# Edits to a minibinder against a mycobacteriophage gene 59 protein

The target was the gene 59 protein of a Mycobacterium phage.

Target sequence: MGRAAKRTPGYRVQNRKHKRKPCKDCVAQGLPLTRDAKYPGPRCATHHREFKAARSSTSWETRILATYGITAEEYWAIYEFQGGRCYICQRANGKRKRLSVDHDHKTGIVRGLLCTMCNKYILGWARDCIEMLQRAIDYLRKPPAVQVIGERIAPIEADKLRSQT

Starting binder sequence: GEELTHEEKEDILQEIAYRRFEAFIDQWEAAVRAGKNPAVSEEEIAELREAMRKSREAEPGTDENEDKFYDFIDKYEEYEAKYEAAQ

All structures and binding changes described here were computed predictions, not laboratory measurements.

## F69M

Relative to the starting binder, the F69M design probably bound far better. The starting binder could not be placed reliably on the target, so its Phe69 offered no contacts for comparison. Met69, in binder helix 3, lay against target Cys115 and Met117. A flexible, unbranched side chain may have fitted this sulfur-rich patch where a rigid ring could not. The edit was carried forward.

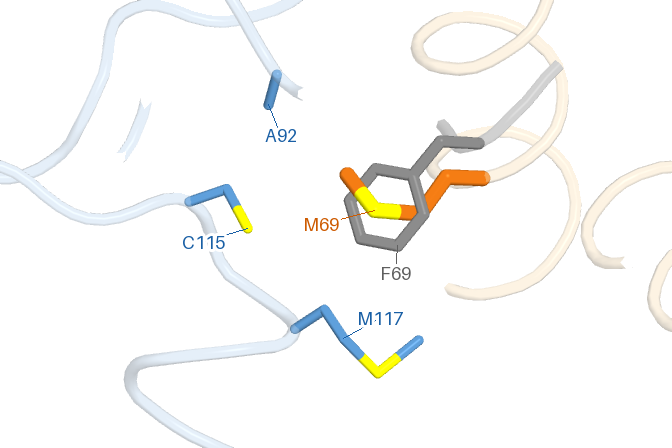
F69M with target Ala92, Cys115 and Met117, showing the old side chain in gray, the new one in orange and target residues in blue. Only one of the repeated predictions is pictured each time, with dashes for its possible hydrogen bonds; the description keeps to bonds found in a majority of the models.

## F24N

Computationally, the binder carrying F24N bound more favorably than the best design so far. In binder helix 1, Phe24 had rested against target Trp125, whereas Asn24 only grazed it. Binder Glu66 also gained a hydrogen bond to target Asn93. Losing aromatic contact would not by itself explain an improvement, but removing the bulky ring may have let the binder settle more comfortably. F69M+F24N became the best design so far.

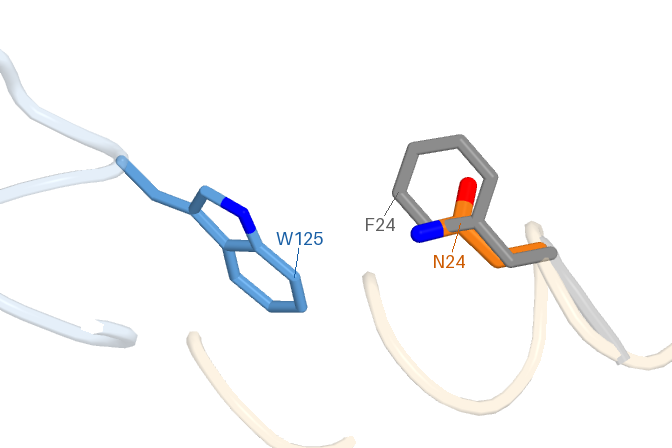
F24N with target Trp125.

## E7S

With E7S applied, predicted binding persisted essentially unchanged. Neither Glu7 nor Ser7, in binder helix 1, held a stable contact with the target, which may be why removing the charge mattered little. Elsewhere, binder Glu15 met target Leu140, and binder Glu66 lost its hydrogen bond to target Asn93. The edit was not kept.

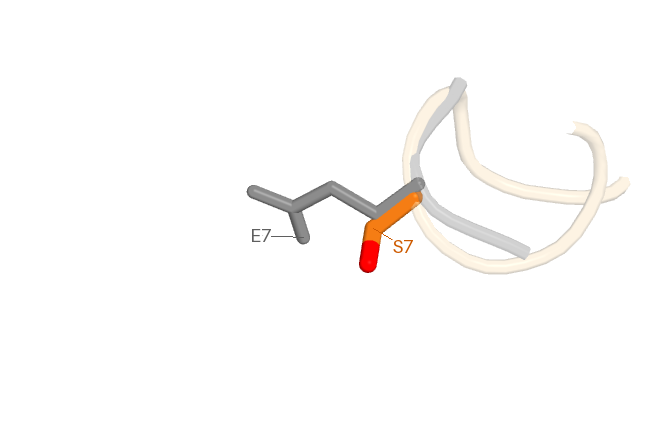
E7S, with no target residue near enough to be drawn.

## Q14V

Placed in the best design so far, Q14V seemed inconsequential for modelled binding. Gln14 in binder helix 1 had brushed target Cys89, Arg91, Met117, Cys118 and Ile122, while the shorter, branched valine leaned on Arg91. Binder Glu2 gained a salt bridge with target Arg141, but binder Phe21 left target Met117 and binder Tyr70 lost a hydrogen bond to target Thr116. These and other shifts may have cancelled out. Gln14 was retained.

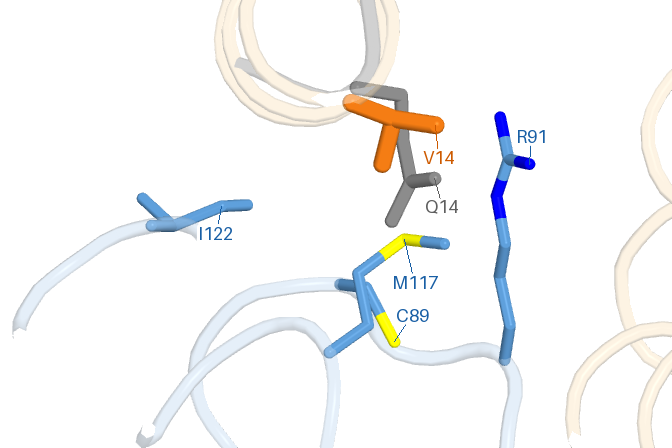
Q14V with target Cys89, Arg91, Met117 and Ile122, the old binder superimposed on the new pose.

## E2Q

Relative to the best design so far, E2Q probably bound about the same. Glu2, in the binder's opening loop, had made a backbone hydrogen bond to target Arg141, which neutral Gln2 hardly reached. Binder Glu3 and His6 gained polar contacts with target Arg12 and Gln14, respectively, perhaps offsetting contacts lost at target Asn93, Thr116 and Leu140. The edit was set aside.

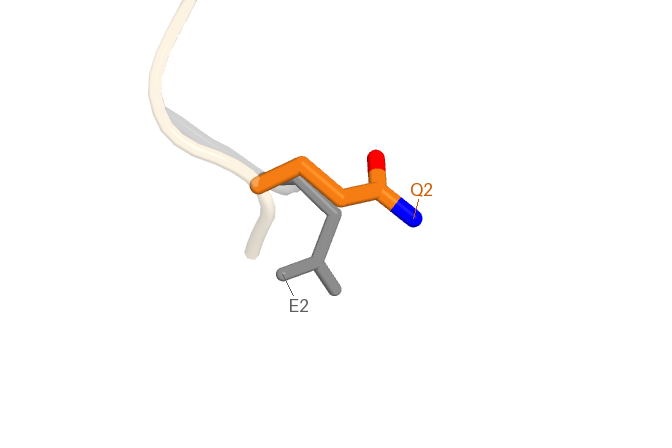
E2Q, with the old binder superimposed on the new pose and no target residue near enough to be drawn.

## D74G

Computationally, the D74G design bound comparably to the best design so far. Asp74 in binder helix 3 had formed salt bridges with target Arg96 and Lys97, and glycine made no lasting contact in their place. Those charge pairs apparently contributed little net benefit, as often happens where water competes for them. Asp74 stayed.

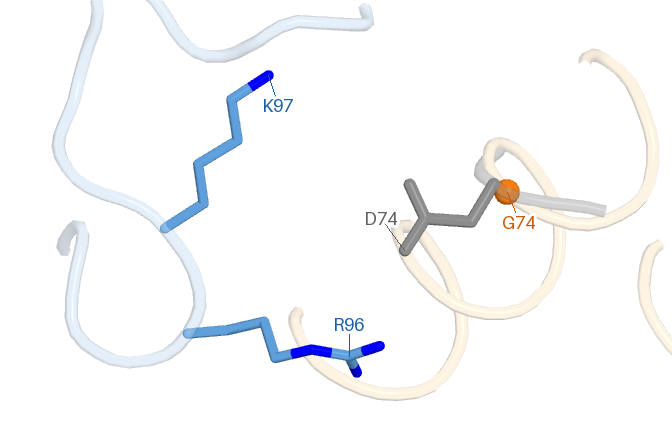
D74G with target Arg96 and Lys97.

## Q14M

With Q14M, binding was expected to hold at about the same level. Methionine turned the binder glutamine's glancing contacts with target Cys89, Met117 and Ile122 into closer packing, while binder Ile12 shifted from target Leu140 to Arg141. Since neither valine nor methionine helped, added hydrophobicity at binder position 14 appeared to offer little. The edit was dropped.

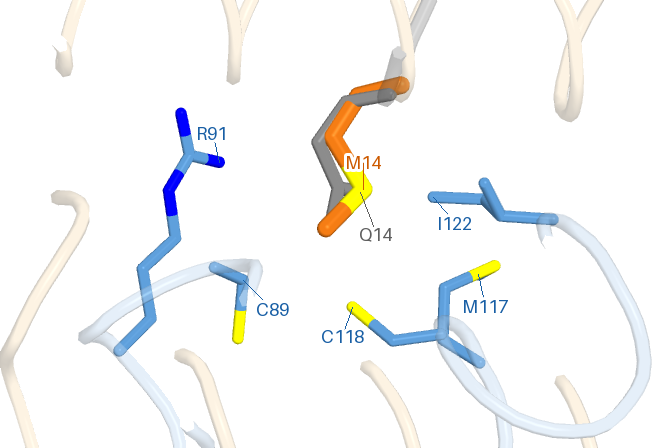
Q14M with target Cys89, Arg91, Met117, Cys118 and Ile122.

## E10V

Added to the best design so far, E10V seemed favorable to predicted binding. Glu10 in binder helix 1 had touched target Cys89, and Val10 nestled against both Cys89 and Arg91. Around it, binder Glu7 gained a salt bridge and binder Gln14 a hydrogen bond with target Arg91, and binder His6 hydrogen-bonded to the backbone of target Cys89. Binder Glu66 gave up a hydrogen bond to target Asn93 and its packing against Gly94.

A compact nonpolar side chain plausibly suited the cysteine and the aliphatic stem of the arginine, leaving neighboring residues to engage the charged tip. F69M+F24N+E10V became the best design so far.

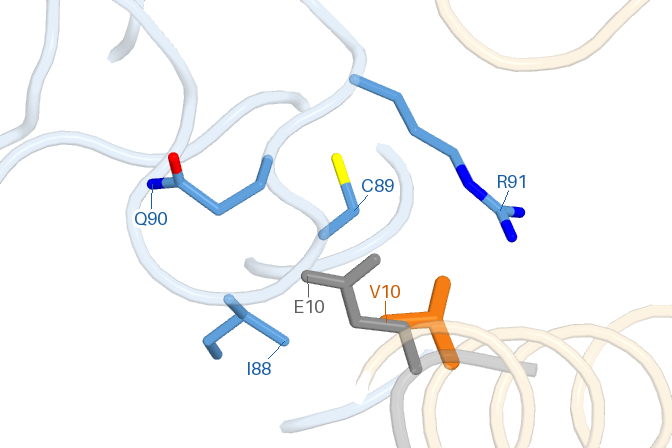
E10V with target Ile88, Cys89, Gln90 and Arg91.

## G61Y

The G61Y design probably bound about as well as the best design so far. Gly61, in a binder loop, had made a backbone hydrogen bond to target Arg85, whereas tyrosine lay along target Gln90 and Arg91. Binder His6 lost its contacts with target Ile88 and Gln90, so the ring may simply have traded one set of interactions for another. Gly61 was retained.

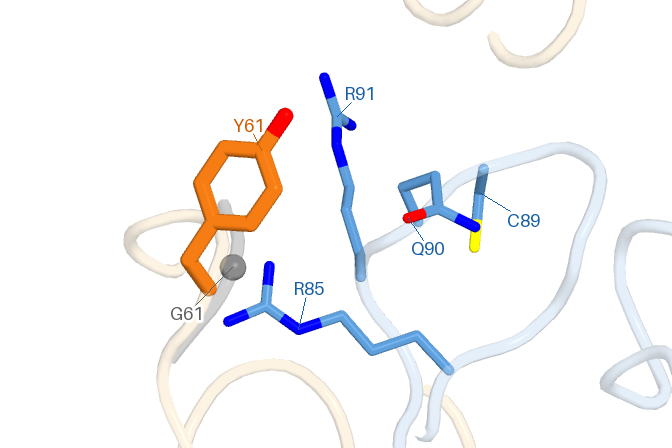
G61Y with target Arg85, Cys89, Gln90 and Arg91.

## D67E

In the computation, the binder carrying D67E bound comparably to the best design so far. In binder helix 3, the longer glutamate preserved Asp67's backbone hydrogen bond to target Arg96 and added packing and a salt bridge there. Binder Asp74, however, lost its salt bridge with target Lys97, suggesting that charge pairing on this basic loop was merely redistributed. The edit was not kept.

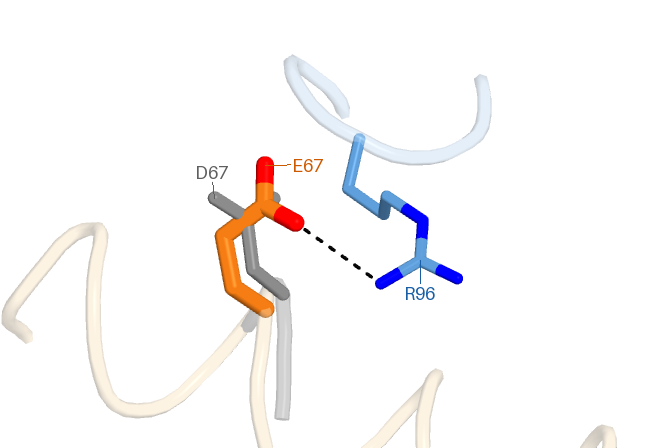
D67E with target Arg96.

## I73L

When I73L was applied, the predicted hold on the target remained about the same. Like Ile73, leucine in binder helix 3 sat against target Thr116 and Met117, and it also reached Tyr121. Binder Leu13 and Ile16 lost contact with target Ile137 and Leu140, respectively, possibly balancing that gain. Ile73 stayed.

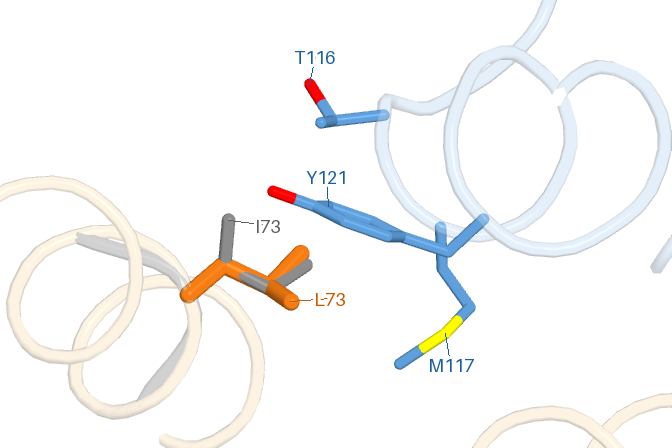
I73L with target Thr116, Met117 and Tyr121.

## D63E

In the best design so far, D63E seemed to make little difference to modelled binding. Asp63 in binder helix 3 had a hydrogen bond to target Asn93 and a salt bridge with Lys95. Glutamate kept the salt bridge and lay against the lysine but lost the hydrogen bond, apparently an even exchange. The edit was set aside.

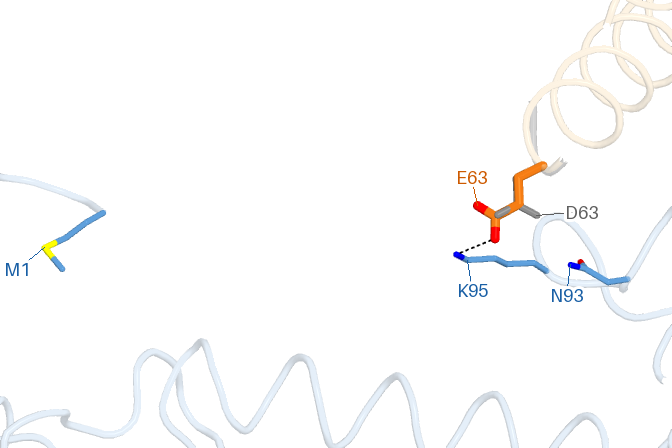
D63E with target Met1, Asn93 and Lys95.

## D63L

Relative to the best design so far, D63L probably left binding about the same. Leucine rested against target Lys95 but made neither of binder Asp63's polar contacts. Together with D63E, this suggested that the position did not need a negative charge. Asp63 was retained.

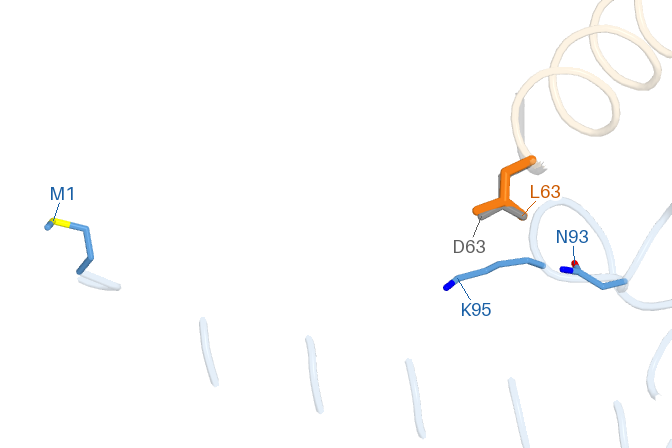
D63L with target Met1, Asn93 and Lys95.

## D67Q

Computationally, the D67Q design bound on a par with the best design so far. Where binder Asp67 had made a backbone hydrogen bond to target Arg96, glutamine both hydrogen-bonded to that arginine and lay alongside it. Aspartate, glutamate and glutamine fared alike, so neither charge nor extra reach seemed decisive here. The edit was not carried forward.

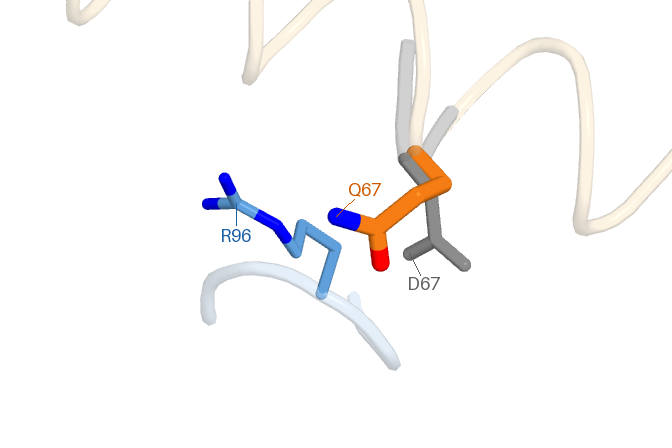
D67Q with target Arg96.

## F69M+F24N+E10V

The best design overall was F69M+F24N+E10V. It had a confidently modelled interface and was predicted to bind far better than the starting binder.

Final binder sequence: GEELTHEEKVDILQEIAYRRFEANIDQWEAAVRAGKNPAVSEEEIAELREAMRKSREAEPGTDENEDKMYDFIDKYEEYEAKYEAAQ

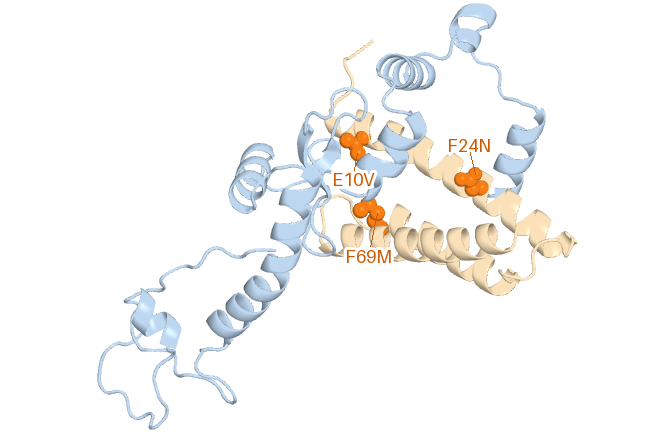
The whole final complex, with the target in pale blue, the binder in pale orange and the F69M+F24N+E10V side chains as orange spheres.

The predictions favored a flexible nonpolar methionine at binder position 69 against target Cys115 and Met117, a compact valine at position 10 against target Cys89 and Arg91, and a small polar asparagine at position 24 beside target Trp125. Phenylalanine at 69 or 24 and glutamate at 10 were the choices to avoid, although only one alternative was examined at each.

Hydrophobic and aromatic side chains carried much of the remaining modelled interface. Binder Ile12, Leu13 and Ile16 covered target Ile122, Ala136, Ile137 and Leu140, while binder Tyr18, Phe21, Tyr70 and Ile73 covered target Thr116, Met117, Tyr121 and Trp125. Around them, binder Glu7 and Asp11 paired with target Arg91, binder Asp63, Asp71 and Asp74 with target Lys95 to Lys97, and binder Glu77 with target Lys120. Binder Glu66 hydrogen-bonded to the target backbone from Asn93 to Arg96. Most of these positions were never varied, so their importance was inferred from structure alone.

Acidic side chains matched the target's basic surface, yet removing a single charge at binder position 2, 63, 67 or 74 made little predicted difference, as did extra packing at 14, 61 or 73. Overall, the predictions favored a good fit at binder positions 10, 24 and 69 over simply adding contacts.